# Designing a nanobody against the DRBM domain of ribonuclease 3

The target is the DRBM domain of ribonuclease 3 from Pediococcus pentosaceus.

Target sequence: DHKSELQELLQKNGDVEIDYELVSEEGPENDLIFTVSVTADHKKLATGTGHSKKVAEQNAANQALQLLRR

Starting nanobody, numbered sequentially along the chain: EVQLVESGGGLVKPGGSLRLSCAASGFLSDFISLAWFRQAPGKEREFVSAILIGGITHYADSVKGRFTISRDNAKNSLYLQMNSLRAEDTAVYYCAAGEELTSDYDSEGVYDYWGQGTLVTVSS

Predicted complex (target, then binder):
Amino acid sequence: DHKSELQELLQKNGDVEIDYELVSEEGPENDLIFTVSVTADHKKLATGTGHSKKVAEQNAANQALQLLRR
Amino acid sequence: EVQLVESGGGLVKPGGSLRLSCAASGFLSDFISLAWFRQAPGKEREFVSAILIGGITHYADSVKGRFTISRDNAKNSLYLQMNSLRAEDTAVYYCAAGEELTSDYDSEGVYDYWGQGTLVTVSS
Repeated sequence: DHKSELQELLQKNGDVEIDYELVSEEGPENDLIFTVSVTADHKKLATGTGHSKKVAEQNAANQALQLLRR
Repeated sequence: EVQLVESGGGLVKPGGSLRLSCAASGFLSDFISLAWFRQAPGKEREFVSAILIGGITHYADSVKGRFTISRDNAKNSLYLQMNSLRAEDTAVYYCAAGEELTSDYDSEGVYDYWGQGTLVTVSS
């Protein structure tokens, strides 16, 4: 679960406020693609997309993990 | 506009220690990444260490185990503790701050703000 992994990584050394925000919904009504942004202390870390908000959130968390863990 | 000012540089003997500080006119907590770079005479500026959001730290191989990056949000300061100093650590040290998360934390180009530098000389 990428969201849980990101929380563990960012909060290891103290409190960090993590939020997921819907950025856009695009495409036809029967095939919407959601874009979600993940922020930490109000700073954008990454975005993710998916055919549901839940998938988009997981993909945003995964992208943030990849940038942080390099 | 944010201004960064380094301090703590000086002359130290090999094997010694020195602690550098970086102060900002704005809040250092507003940045996703904070870093130290250094430039020795006649060389290109090189990455030393970075501290990312969440307290995640990275170090150049040449300084791992000897240098420690940290920050103190209450004092609005970034620090570099340098131990077991060597002649090759002689350089002007710069602090830098970046607004975006990137895997290229060791590249100068990803940092938006830079200090003027503080000279560290390691010499017997």

All structures and outcomes here are computed rather than measured, with each verdict resting on how a model scores the predicted interface.

## Small and polar residues in CDR1 and CDR3

Q: What does S33->A do in the binder's CDR1?

A: It is predicted to be beneficial, and this variant becomes the working design. Neither side chain holds a steady target contact, so the effect is probably indirect. Binder I32 gains contact with target L45, and binder H58 with target L68 and R69. Meanwhile, binder L101 leaves target L45, and binder S103 leaves target R70.

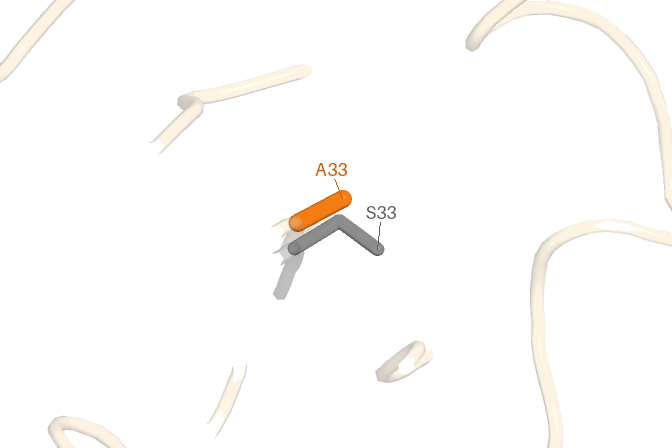
S33->A, with the old side chain gray and the new one orange; target residues, blue in other views, are too distant to appear. The close-ups each come from a single predicted structure, whose polar contacts are dashed; the text counts only contacts that most of the models share.

Q: How does the charge reversal D104->K fare in CDR3?

A: It is inferior by the score and is dropped. Binder D104 lies against target R70 and forms a salt bridge with it. Lysine cannot make that pairing, which may matter in this sequence context, but the variant cannot be placed reliably on the target.

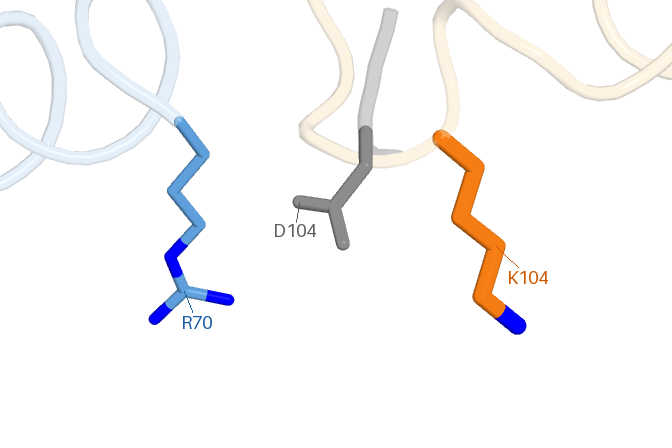
D104->K, shown with target R70.

Q: What about a larger side chain next door, S103->Y?

A: This is expected to hurt. Binder S103 only grazes target L67, and tyrosine finds no lasting contact, so its ring seems to add bulk without a partner. Serine stays.

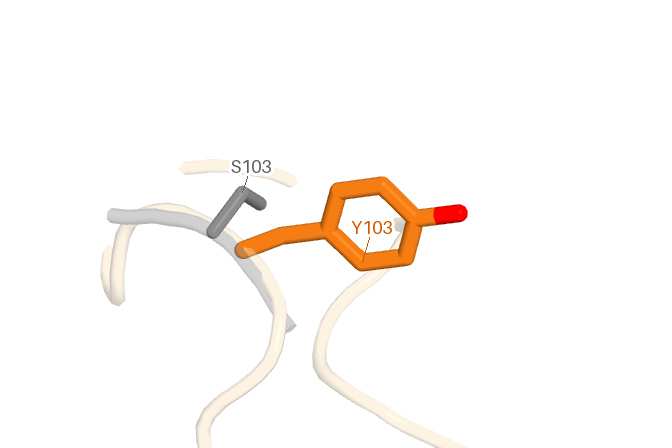
S103->Y, with no target residue near enough to draw.

## CDR2 and the loops around it

Q: What happens with I56->R in CDR2?

A: The mutation is predicted to be strongly deleterious. Binder I56 rests against target L9 and L68, a hydrophobic pair well suited to isoleucine. Arginine leaves the binding arrangement uncertain, plausibly because leucines offer nothing to compensate a partly buried charge.

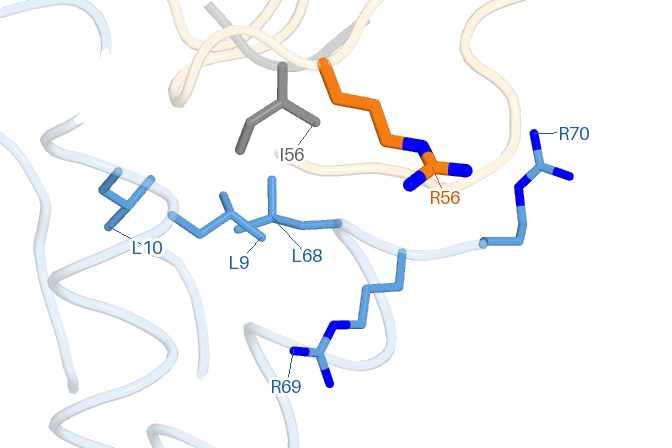
I56->R among target L9, L10, L68, R69 and R70.

Q: And an exchange of one hydrophobic residue for another in CDR2, L52->F?

A: It is predicted to impair binding. Binder L52 sits against target L68, whereas the phenylalanine variant yields no dependable model of the complex. Both side chains are nonpolar, so size or shape probably matters here.

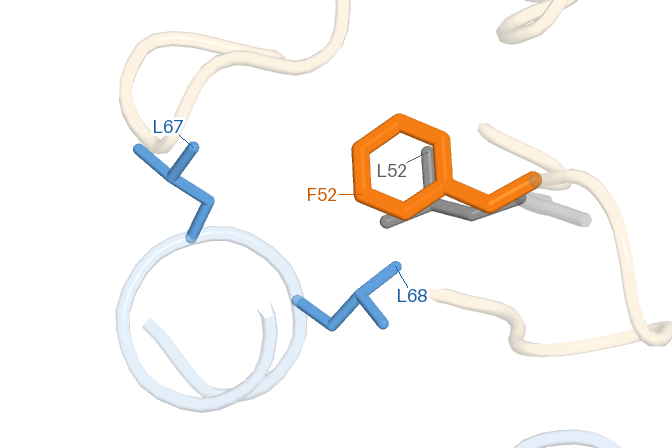
L52->F beside target L67 and L68.

Q: Back in CDR1, what comes of removing a charge with D30->N?

A: The variant is inferior by the score. Either residue only brushes target K43, though asparagine may give up some longer-range attraction to that lysine. Target L45 also trades its contact with binder I32 for one with binder L101.

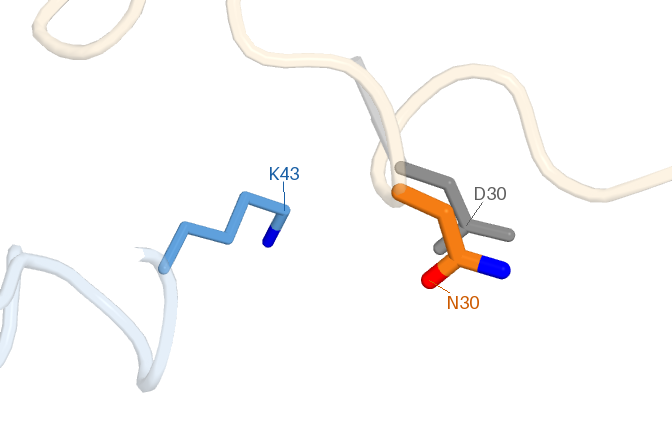
D30->N with target K43.

Q: What follows from adding a charge in CDR3 with Y105->D?

A: The prediction is that it is damaging. Binder Y105 lies along target R70 and hydrogen-bonds to its backbone. Aspartate forms a salt bridge with R70 instead, but binder D104 loses its own bridge and packing there. Binder H58 also lets go of target R69, while binder L101 gains target L45. The new bridge apparently displaces an existing one, at the cost of the ring's contacts.

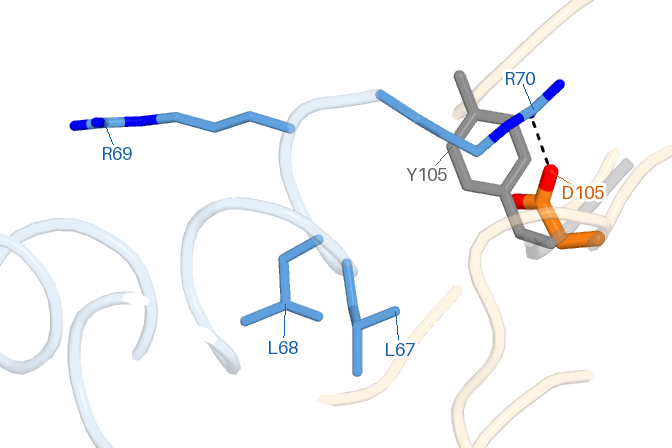
Y105->D with target L67, L68, R69 and R70.

Q: How do two CDR2 mutations, L52->R/I53->L, behave together?

A: They are expected to hurt. In the working design, binder L52 meets target L68 and binder I53 meets target A40, both nonpolar contacts. The variant has no trustworthy placement. The new charge, the altered branching or both could be responsible.

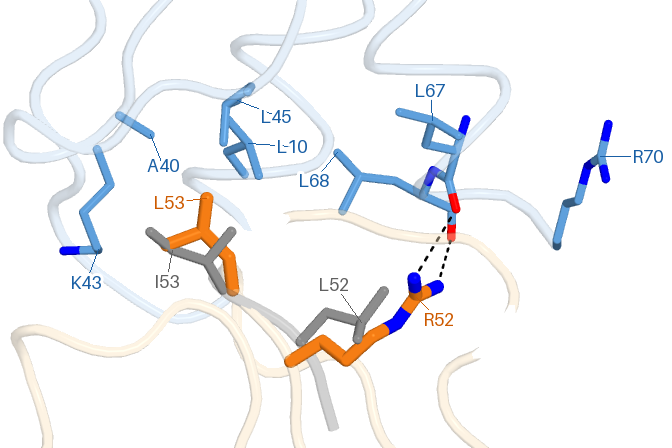
L52->R/I53->L, with target residues including A40, L45, L67 and L68.

Q: Does S29->D in CDR1 make a difference?

A: It is predicted to be neutral, so serine is retained. Binder S29 makes only glancing contact with target K43, while D29 forms a backbone hydrogen bond to it. Such a bond does not require an acidic side chain, and it brings no evident gain.

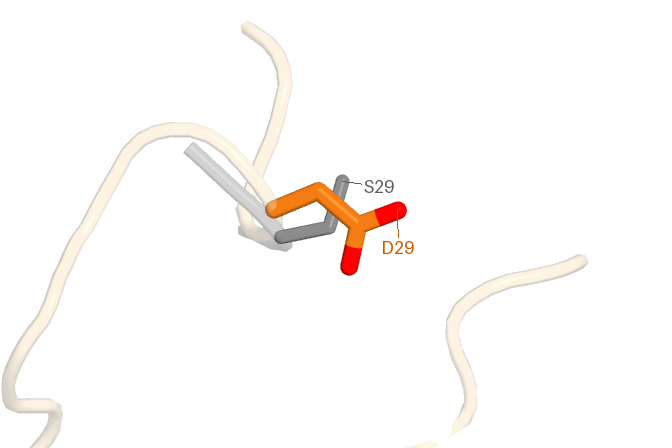
S29->D, with no target residue within drawing distance.

Q: What is the effect of I56->R/H58->N in CDR2?

A: The pair is predicted to impair binding severely. It replaces both the isoleucine that touches target L9 and L68 and the histidine that hydrogen-bonds to the L68 backbone and leans on target R69. No reliable arrangement emerges. Since I56->R alone is already very unfavorable, the part played by H58->N is unknown.

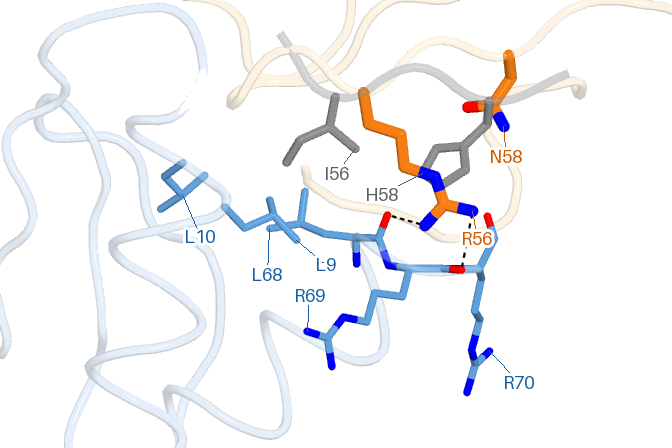
I56->R/H58->N near target L9, L10, L68, R69 and R70.

## The margins of the interface

Q: What does the conservative CDR1 mutation L34->I do?

A: It is predicted to be tolerated, with no real change, and is not carried forward. Neither residue steadily touches the target, and their similar size and chemistry may leave the loop much as it is.

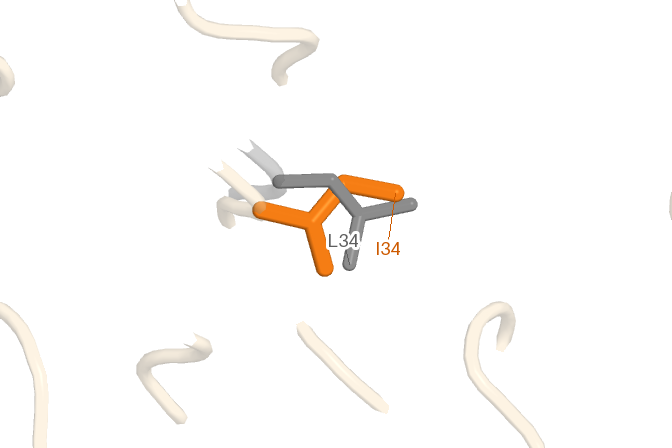
L34->I, with no target residue close enough to show.

Q: What about D106->T in CDR3?

A: This is predicted to be advantageous, and it joins S33->A in the working design. Although binder D106 forms a salt bridge with target R70 in the starting nanobody, it has no stable contact by this stage, and neither does threonine. The contacts do not explain the gain.

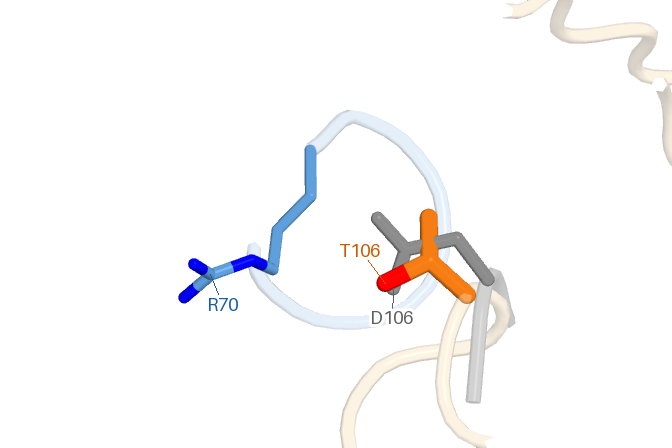
D106->T with target R70.

Q: With T106 in place, how does D104->K fare?

A: It is far inferior by the score and is set aside. Binder D104 again gives up its packing and salt bridge with target R70, and the resulting complex is too uncertain to interpret. In this background, nothing appears to make up for the loss.

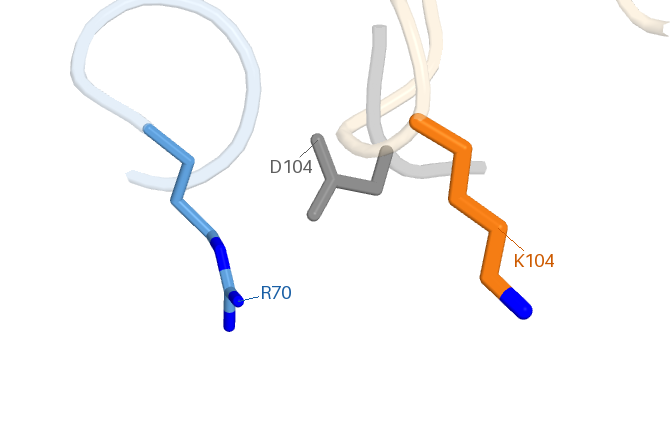
D104->K alongside target R70.

## The CDR1 and CDR3 contact patches

Q: What does a large aromatic residue, D30->W, do in CDR1?

A: It is predicted to be deleterious. Despite its size, tryptophan only skims target K43, as aspartate does. Both uncharged replacements at binder position 30 lose ground, which suggests that the negative charge is useful near this lysine.

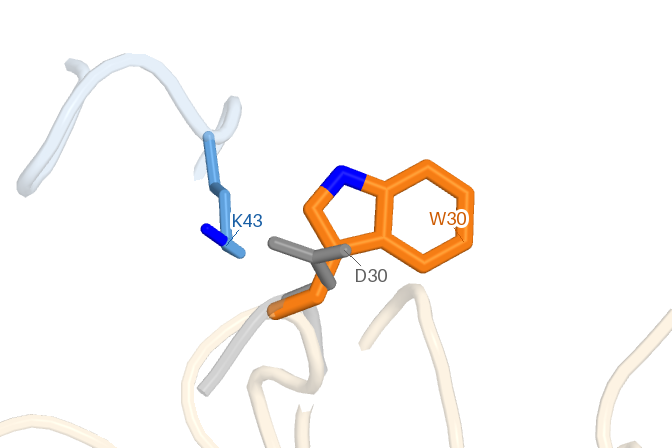
D30->W beside target K43.

Q: Further along CDR1, what results from F31->Q/I32->Q?

A: The pair is expected to hurt badly. Binder F31 scarcely reaches target K43, but binder I32 makes a hydrophobic contact with target L45. With two polar glutamines, the model cannot settle on a placement. Lost packing or a changed loop shape could explain this, and the two mutations cannot be judged separately.

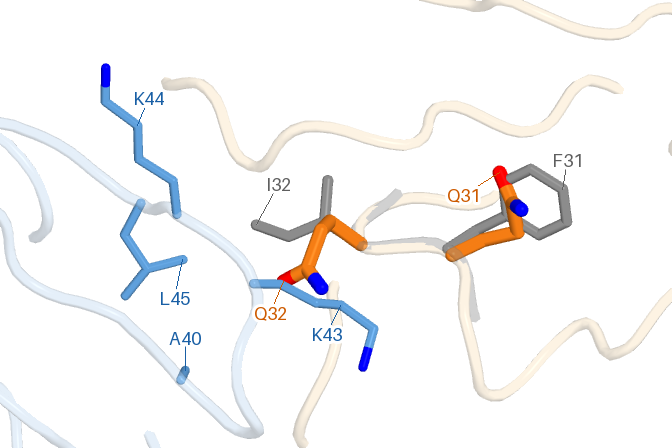
F31->Q/I32->Q laid onto the earlier design's pose, with target A40, K43, K44 and L45.

Q: How does S103->Y behave in a CDR3 that now carries T106?

A: It is again predicted to impair binding. This time tyrosine brushes target L67, but so does the serine it replaces. The ring gains no substantial packing, though the contacts do not reveal why it does worse.

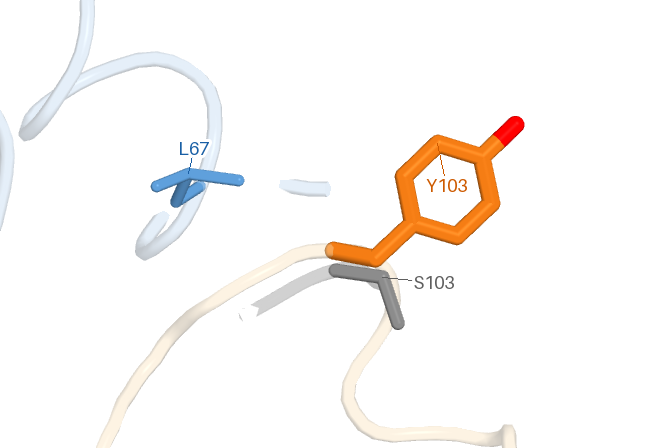
S103->Y with target L67.

Q: What does the CDR3 combination D104->K/D112->A do?

A: It is predicted to improve binding greatly, and both mutations enter the working design. In place of the salt bridge with target R70, binder K104 hydrogen-bonds to the backbone of target Q66 and R69. A lysine amine suits the carbonyls exposed at a helix end such as this one. Binder H58 also gains contact with target R70.

Binder position 112 has no steady target contact before or after. Yet D112->A is all that separates this variant from the much poorer one with K104 and T106, so it is decisive when lysine is present. It may let CDR3 adopt a shape that positions the lysine, although its own contacts give no explanation.

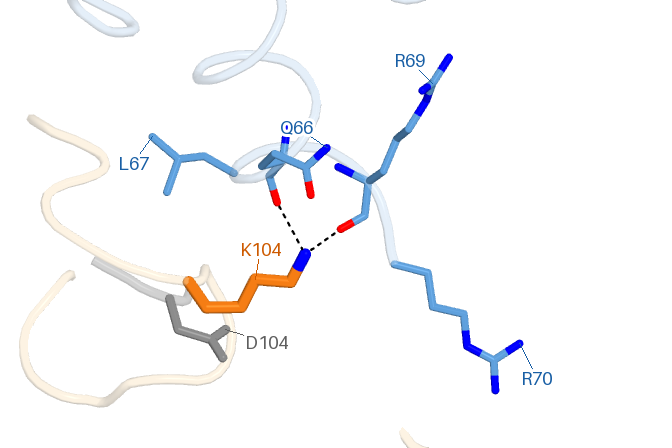
D104->K with target Q66, L67, R69 and R70.

Q: What if two original CDR3 aspartates return, K104->D/T106->D?

A: The variant is far inferior by the score, so K104 and T106 stay. Both aspartates form salt bridges with target R70, and binder Y105 gains a hydrogen bond to its backbone. However, the lysine's bonds to target Q66 and R69 disappear, as does the contact between binder H58 and target R70. The bridges seem a poor exchange, though the cost cannot be assigned to either mutation alone.

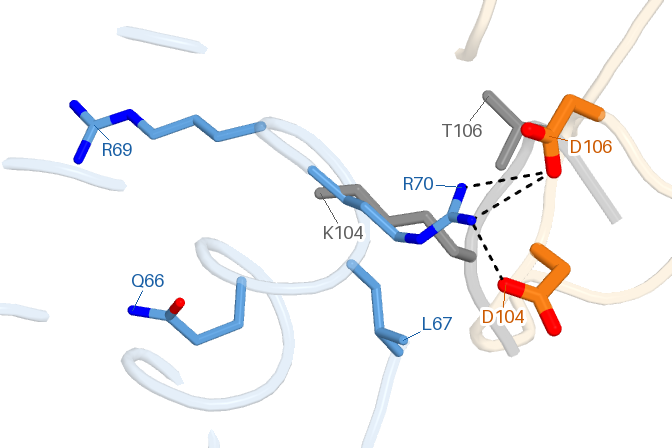
K104->D/T106->D near target Q66, L67, R69 and R70.

Q: How does I32->Y fare in CDR1?

A: It is predicted to be highly damaging and is not kept. Binder I32 nestles against target K43 and L45, while the tyrosine variant has no well-defined placement. A long ring with a polar tip may not fit a site that suits a compact aliphatic group.

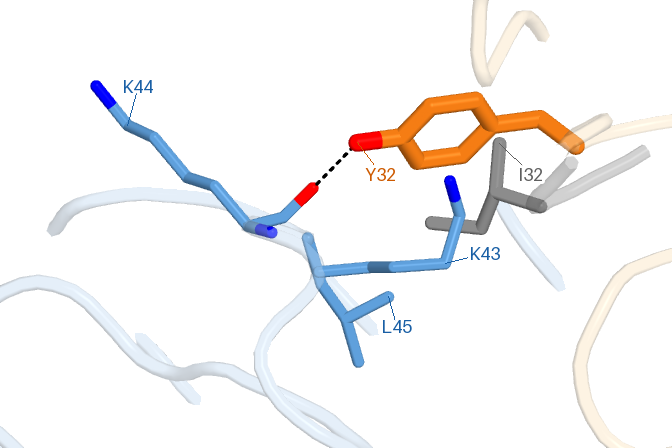
I32->Y with target K43, K44 and L45.

## The whole interface

The best design overall carries S33->A/D104->K/D106->T/D112->A. It is far superior to the start by the score, and its interface is predicted with confidence.

Final sequence: EVQLVESGGGLVKPGGSLRLSCAASGFLSDFIALAWFRQAPGKEREFVSAILIGGITHYADSVKGRFTISRDNAKNSLYLQMNSLRAEDTAVYYCAAGEELTSKYTSEGVYAYWGQGTLVTVSS

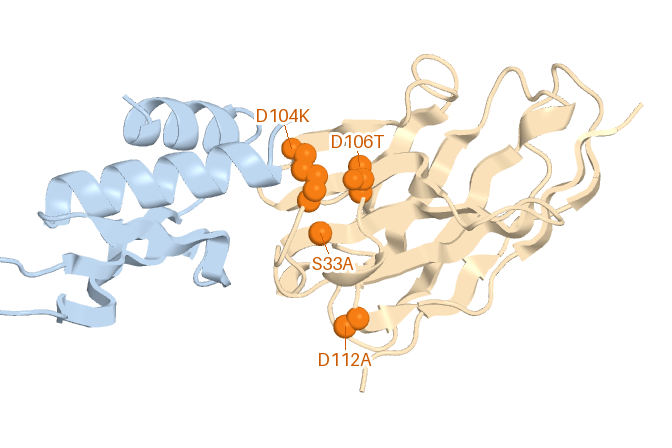
The final complex, with the target pale blue, the binder pale orange and side chains that differ from the start as orange spheres.

The predictions favor aliphatic side chains against this target's hydrophobic surface: binder I32 on target K43 and L45, binder L52 on target L68, and binder I56 on target L9 and L68. Binder I53 on target A40 and binder L101 on target L67 and L68 extend that surface, while the backbones of binder G54 and G55 bond to target N13. These four positions have not been tested individually.

Around target Q66 to R70, the favored design offers hydrogen bonds to the target backbone from H58 and K104, and ring packing from H58 and Y105. Lysine at binder position 104 is favored only alongside A112. In the binder's framework, D61 forms a salt bridge with target R70, although K64 brings a like charge close by. At the margins, the predictions prefer an acidic D30, small A33 and S103, and an uncharged T106.

They argue against arginine at binder position 56, against aromatic bulk at 30, 32, 52 or 103, and against pursuing salt bridges to target R70 at the expense of packing and backbone hydrogen bonds.